Target, a thioredoxin from Salinigranum: MSVRLKDFYADWCGPCKQQDAILEDIVAEWGDDLELEKVDVDEKQDVANEYQVRSLPTLVVENEEGVVDRFVGVTQREDIEAALSEASA
Starting binder, a nanobody: EVQLLESGGGLVQPGGSLRLSCAASGRDSSPQIMAWFRQAPGKERELVSEIKSDDPPKYADSVKGRFTISRDNSKNTLYLQMNSLKPEDTAVYYCNAREDTPNVMMFYWGQGTLVTVSS

Predicted structure:
């Protein structure tokens, strides 16, 4: 299955910077198997509302069937990759 | 949970003044960071001014010298004094509160108050 990772962030979000660094490594490793979608909550307010985002950073792992997993706060690589593997199976 | 209620918006002529208020209530009605954002028609929401604990207030370049943010902790109320208003200040102004940890930032929005600067 194709896998999408939504990364909800804002320019005024300090912890989001830590999450960005972790995501860069994951994106580099997964390549074409992963679609990273960066969602600026100030730009795409309707998407943030649809996903009920009330904390940042928030990660949502999706596949063709829907939402597979959701993480609130800086999430380590191991947990993210486990969710990506589950979504791709 | 924090609830935010803005007031003080309205119609004002260019060069005029308005004072916005934001009353905070709820479980933790003294959030670490409070701010004003605004959104003009057809534009993205942008930070106007922010006040954080003991730090000096921050201002967007477009409002420096004209706007003053302040906070009355005894009333749990955030204020924005807007002087020398320009048509480009026309927007819905939103109160924002944030509680920040090293790992996660929780945030709250008010419903907004409309400011129209027009002759």
């Amino acid at each position: 299955m194709s896998v999408r990772l939504k990364d909800f962030y804002a320019d005024w979000c300090g912890p989001c910077k830590q999450q960005d660094a972790i995501l860069e490594d994951i994106v580099a490793e997964w390549g074409d198997d992963l679609e990273l979608e960066k969602v600026d909550v100030d730009e795409k307010q309707d998407v943030a509302n649809e996903y009920q985002v009330r904390s940042l950073p928030t990660l949502v792992v999706e596949n063709e069937e829907g939402v597979v997993d959701r993480f609130v706060g800086v999430t380590q690589r191991e947990d993210i990759e486990a969710a990506l593997s589950e979504a791709s199976a | 949970e924090v609830q935010l209620l803005e007031s003080g918006g309205g119609l004002v002529q260019p060069g005029g003044s308005l004072r916005l208020s934001c009353a905070a209530s709820g479980r933790d009605s003294s959030p670490q960071i409070m701010a004003w954002f605004r959104q003009a028609p057809g534009k993205e929401r942008e930070l106007v001014s922010e006040i954080k604990s003991d730090d000096p207030p921050k201002y967007a370049d477009s409002v420096k010298g004209r706007f003053t943010i302040s906070r009355d902790n005894s009333k749990n109320t955030l204020y924005l004094q807007m002087n020398s208003l320009k048509p480009e200040d026309t927007a819905v102004y939103y109160c924002n509160a944030r509680e920040d940890t090293p790992n996660v930032m929780m945030f709250y929005w008010g419903q907004g108050t409309l400011v129209t600067v027009s002759s």

Residues are numbered sequentially along each chain as shown, not by an antibody scheme. Thioredoxins are small redox proteins whose active site carries a WCGPC motif, here W12 to C16 of the target. The nanobody covers one edge of that motif and the loops beside it. The target's W12 lies at the centre, touched by the binder's framework residues F37 and W109 and by R98, M105 and F107 of CDR3, the long loop that supplies most of the contacts. Around W12, the target offers a loop from V53 to L56, a short stretch at G73 and V74, and an acidic patch, D40 to E43. The binder's framework faces the acidic side: R45 forms a salt bridge with D42, Q39 hydrogen-bonds to Q45, and E44 sits near the like-charged E43. The structures and the binding outcomes described here are computed predictions, not measurements, and would need experiments to confirm them.

Each step edits the parent sequence, meaning the best-ranked design so far, which at the outset is the starting binder.

Step 1 is F107P, in CDR3, and it ranks far worse than the parent sequence, which stays as it is. In the parent, F107 is buried against W12 and the target's V53, R54, S55 and L56, and its backbone pairs with that of R54. With P107 the model no longer settles on a reliable placement. Proline is smaller and not aromatic, so it probably cannot fill the space that phenylalanine occupies.

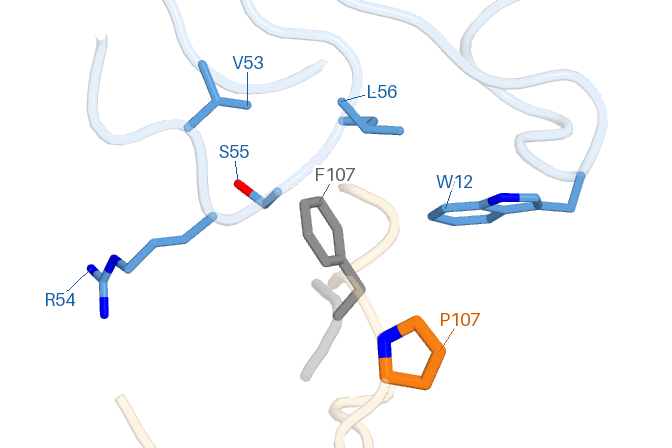
F107P, with the old side chain in gray, the new one in orange and the target's W12, V53, R54, S55 and L56 in blue. Here and below, any dashes link polar atoms that lie close in one sampled model; the text follows the consensus of the predictions, so the two can differ.

Step 2 is N103P, nearer the middle of CDR3. It is a far poorer predicted binder, and the edit is dropped. N103 rests on the target's G73 and V74, and holds V74 through both a backbone-to-backbone hydrogen bond and one from its side chain to the V74 backbone. No dependable pose is predicted for P103. Proline has no polar side-chain group to replace the asparagine amide, which may be part of the reason.

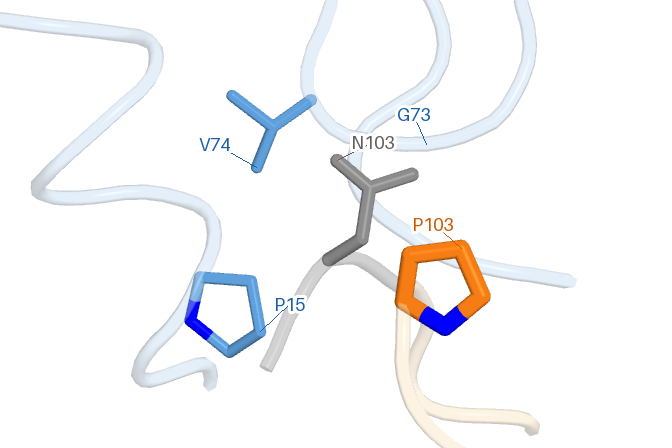
N103P beside the target's P15, G73 and V74.

Step 3 is R98W, at the start of CDR3. The design ranks far worse, so R98 stays. This arginine lies against the target's W12, its only steady contact. Tryptophan could in principle stack there too, yet the predicted complex loses its definition. The new side chain is bulkier and has no positive charge, and either change may matter; the contacts alone do not decide.

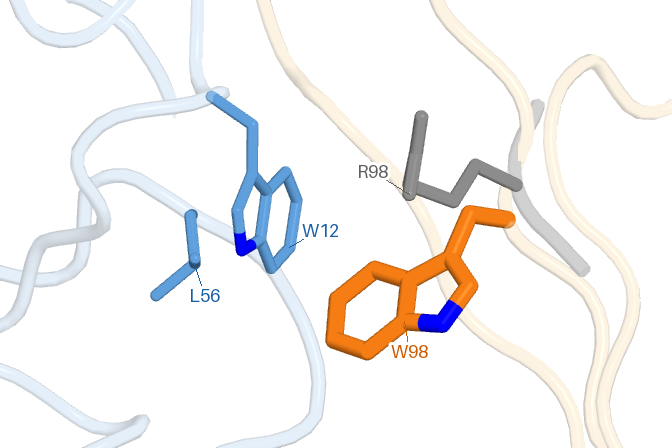
R98W beside the target's W12 and L56.

Step 4 joins N103V + F107W, two CDR3 edits that touch different parts of the target. Together they make a much poorer predicted binder, and neither is kept. N103 gives up its polar side chain at V74, while F107 becomes a larger aromatic among W12 and the V53 to L56 loop. Neither new residue has a trustworthy position in the model. The extra bulk at 107 may not fit, but the pair does not show which edit does the harm.

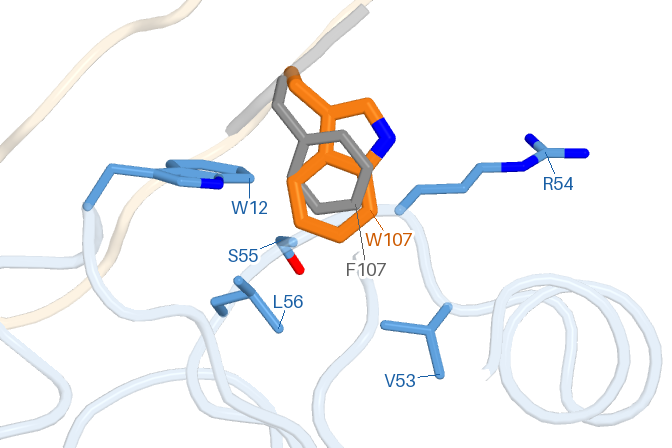
F107W, one edit of this pair, beside the target's W12, V53, R54, S55 and L56.

Step 5 is Y108T, next to F107 in CDR3. It ranks about level with the parent sequence, and the parent is retained. Y108 has no lasting contact with the target, and neither does T108. Swapping a large aromatic for a small polar residue therefore costs little here, presumably because the side chain takes no real part in the interface.

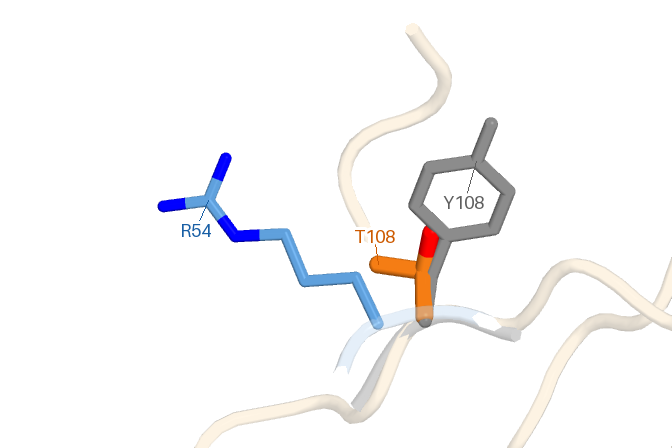
Y108T, with the target's R54 drawn nearby.

Step 6 brings M105E + F107W, and the result ranks far worse; the parent sequence carries on unchanged. M105 sits on the target's W12 and C13 and pairs through its backbone with L56. F107 fills the neighbouring space between W12 and the V53 to L56 loop. After the edits, neither residue can be placed with confidence. A negative charge is an unlikely partner for the greasy surface beneath 105, though the larger ring at 107 could be equally to blame.

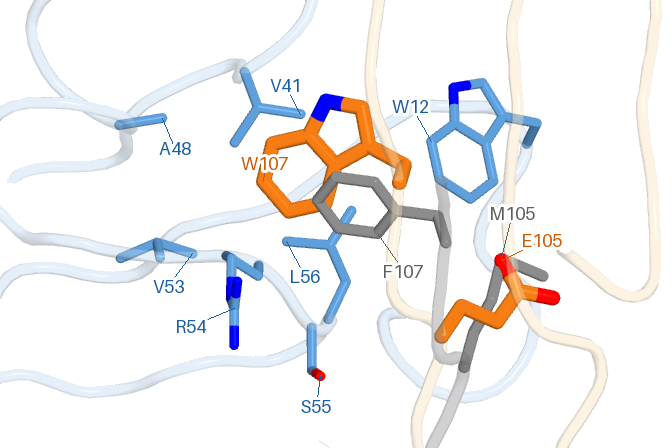
M105E + F107W beside the target's W12, V41, A48, V53, R54, S55 and L56.

Step 7 pairs R98P + M106Q. This is a far poorer predicted binder, and both edits are discarded. R98 covers W12 of the target, whereas M106 only grazes R54 and S55. The model finds no convincing arrangement for either replacement. Since R98 makes the fuller contact, losing its long charged chain is the likelier cause, but the step does not separate the two.

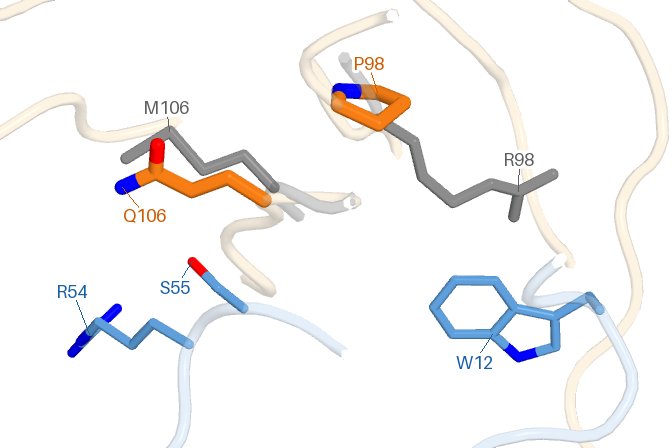
R98P + M106Q beside the target's W12, R54 and S55.

Step 8 is F107D, which ranks far worse and leaves the parent sequence as it was. The edit puts a small, negatively charged side chain where an aromatic one lay against W12, V53, R54, S55 and L56. The predicted pose becomes unreliable. Although R54 is positively charged, any attraction to it does not make up for the lost phenylalanine, probably because aspartate is too small and too polar for this mostly nonpolar spot.

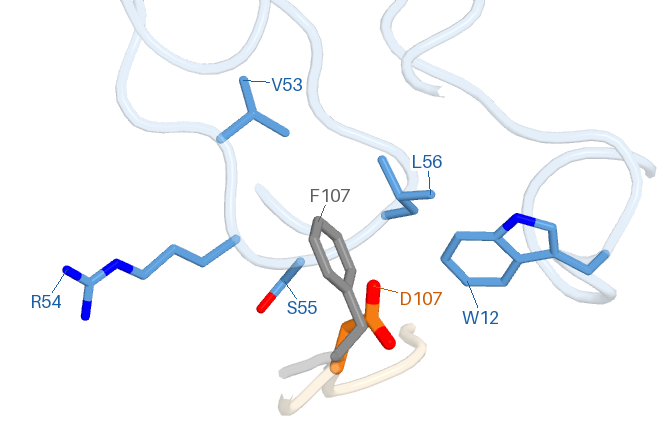
F107D beside the target's W12, V53, R54, S55 and L56.

Step 9 combines R98V + M105Y, two edits that meet at the target's W12. The combination ranks far worse, so neither goes forward. R98 and M105 both lie on W12 in the parent, and M105 also reaches C13 and pairs with the L56 backbone. With V98 and Y105 in place, the model gives no firm answer about where either residue sits. Valine is short and uncharged and covers less than arginine, which may contribute; how tyrosine fares at 105 cannot be read from this pair.

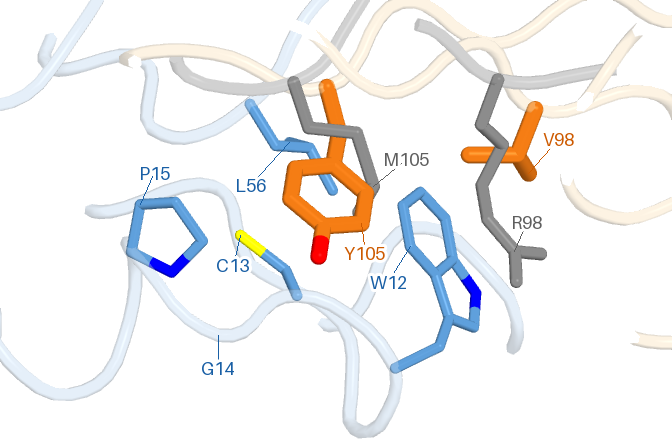
R98V + M105Y beside the target's W12, C13, G14, P15 and L56.

Step 10 is P102F + N103F, placing two aromatic residues side by side in CDR3. The design ranks about the same as the parent sequence, and the edits are not carried forward. P102 makes only glancing contact with the target's P15, Q18 and V74; F102 leans on Q18 and its backbone hydrogen-bonds to it. F103 keeps the backbone pairing with V74 and still lies on that residue, but loses the asparagine's side-chain hydrogen bond and the contact with G73. The gains at 102 and losses at 103 may roughly cancel.

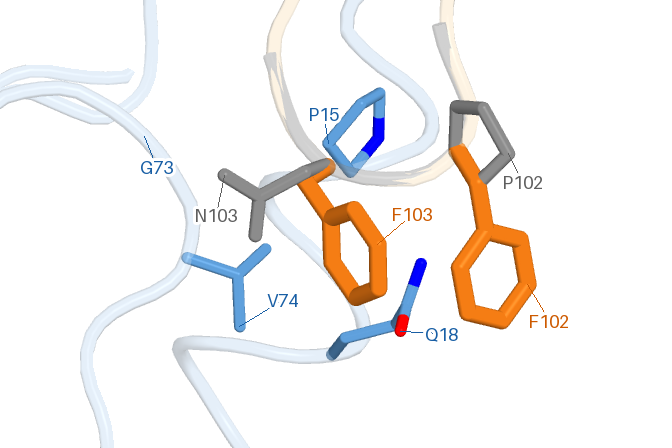
P102F + N103F beside the target's P15, Q18, G73 and V74.

Step 11 tests N103Y + V104P. The pair is a far poorer predicted binder, and the parent sequence stays. N103 holds V74 in the parent, while V104 rests its small nonpolar side chain on G73. Both new residues lack a dependable position. Proline's stiffness at 104 could upset the loop, but tyrosine changes at the same time, so the cause remains open.

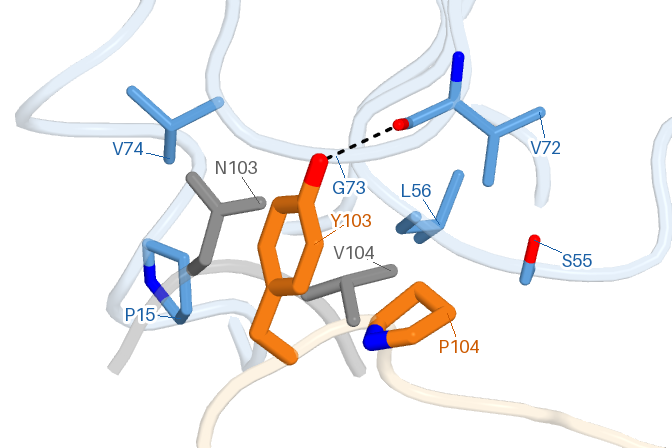
N103Y + V104P beside the target's P15, S55, L56, V72, G73 and V74.

Step 12 is R98V on its own. It ranks far worse, and the arginine is kept. The long, charged chain over the target's W12 gives way to a short nonpolar one, and the predicted complex is no longer well defined. The valine is thus enough by itself to spoil the prediction, so step 9 says nothing certain against M105Y. Lost reach, lost charge or both may be responsible.

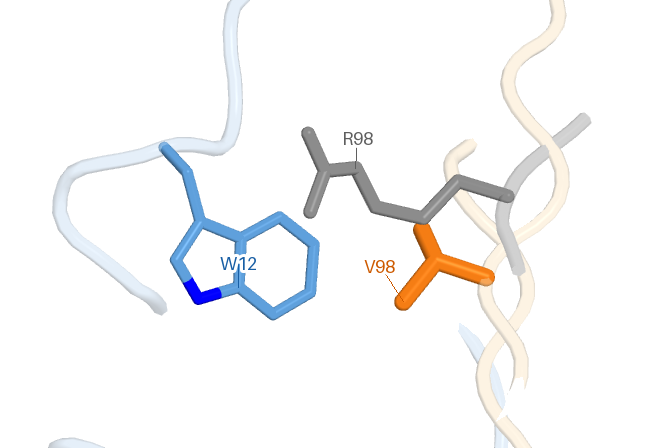
R98V beside the target's W12.

Step 13 is M105L + M106V, two nonpolar-for-nonpolar edits in CDR3. The design ranks better than the parent sequence and replaces it, so later steps carry L105 and V106. L105 still lies on the target's W12 and keeps its backbone pairing with L56, though it no longer rests steadily on C13. V106, like M106 before it, only brushes R54 and S55. The contacts do not account for the gain. Leucine and valine are less flexible than methionine, which may help, but the credit cannot be divided between them.

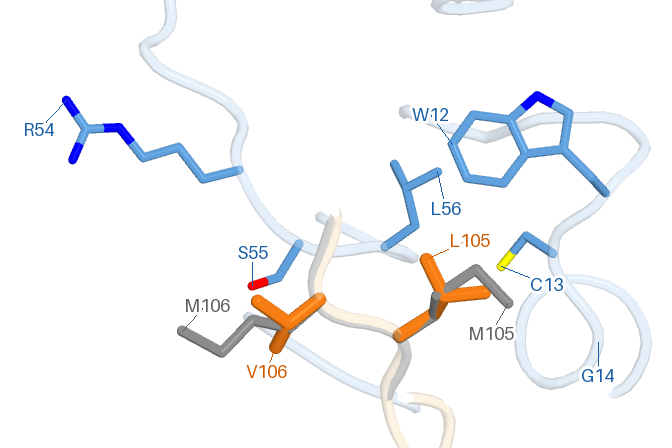
M105L + M106V beside the target's W12, C13, G14, R54, S55 and L56.

Step 14 is R98F, made on the new parent. It ranks far worse, and R98 remains. Phenylalanine is nonpolar and aromatic, which might seem suited to lying on the target's W12, yet the model cannot place it reliably. Like the tryptophan, proline and valine tried here before, it lacks arginine's positive charge, so that charge may be part of what the position needs.

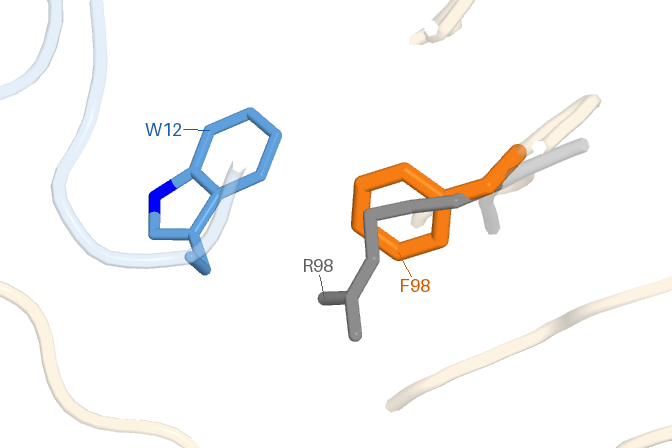
R98F beside the target's W12.

Step 15 is D100E, in the first half of CDR3. It is a far better predicted binder and becomes the parent sequence, now with E100, L105 and V106. D100 only skims the target's P15. E100 lies firmly on P15, and its side chain hydrogen-bonds to the backbone of G14. The charge is unchanged and the side chain is one carbon longer, so the added reach is the likely reason.

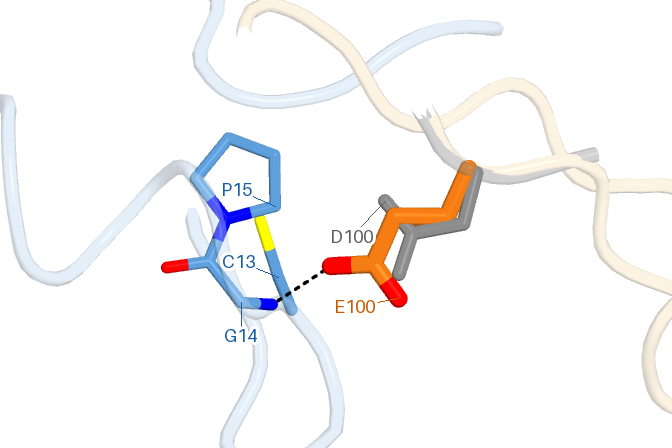
D100E beside the target's C13, G14 and P15.

Step 16 is P102E + N103Y. It ranks about even with the parent sequence, which is kept. E102 touches P15 and Q18 as lightly as P102 did and no longer reaches V74. Y103 still lies on V74 and retains the backbone pairing, but the asparagine's side-chain hydrogen bond to the V74 backbone is gone. That loss appears to cost little overall, perhaps because the backbone pairing survives.

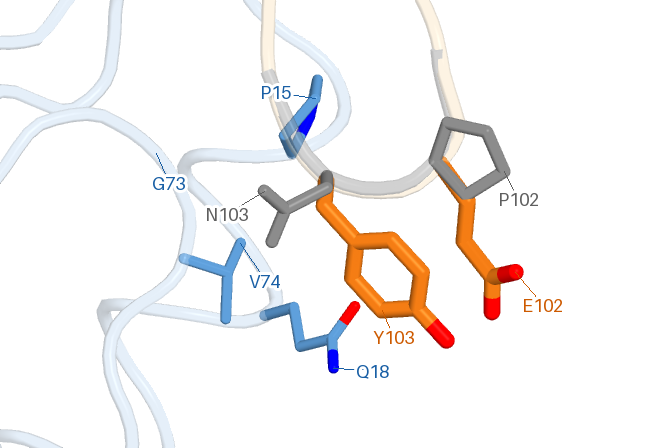
P102E + N103Y beside the target's P15, Q18, G73 and V74.

The best-ranked design is therefore the parent from step 15, which differs from the starting binder by D100E, M105L and M106V and ranks far better than it.

Final binder: EVQLLESGGGLVQPGGSLRLSCAASGRDSSPQIMAWFRQAPGKERELVSEIKSDDPPKYADSVKGRFTISRDNSKNTLYLQMNSLKPEDTAVYYCNAREETPNVLVFYWGQGTLVTVSS

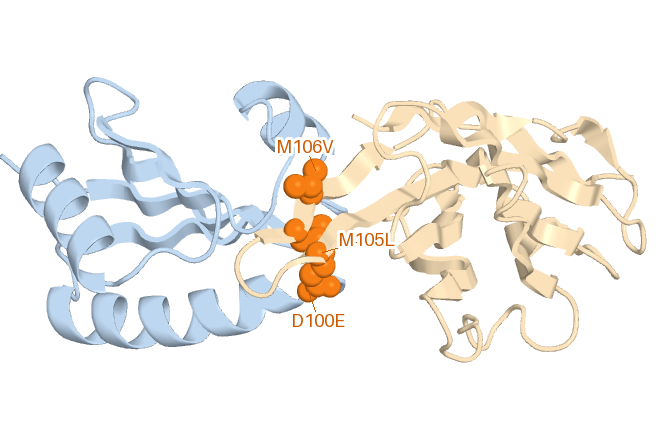
The whole final complex, with the target in pale blue, the binder in pale orange and the side chains that differ from the start as orange spheres.

Taken together, the predictions favor a binder that covers the target's W12 with a mixed set of side chains. At 98 they favor arginine: tryptophan, valine and phenylalanine each rank far worse alone, as does proline alongside M106Q, so neither aromaticity nor greasiness is a substitute. At 107 they favor phenylalanine, which fills the space between W12 and the V53 to L56 loop. Proline and aspartate are poor replacements there, and tryptophan is doubtful, having been tried only with other edits.

At 105 a medium-sized nonpolar residue suits the surface of W12, with leucine favored in company with V106; glutamate there is suspect but never tested alone. At 100, glutamate is the clearest gain, long enough to reach the G14 backbone and rest on P15. At 103 the backbone pairing with V74 seems to matter more than the side chain, since phenylalanine and tyrosine can each hold level when 102 changes too, whereas proline is best avoided. V104 fits against G73, and proline there is a risk not yet isolated. Positions 102 and 108 look tolerant, 102 only on the evidence of paired edits.

The framework contacts, F37 and W109 on W12, Q39 with Q45 and R45 with D42, are never edited, so their value is inferred from the model alone. Because the target's D40 to E43 patch is acidic, positive charge is the sensible match on that side, and further negative charge near E44 is best avoided.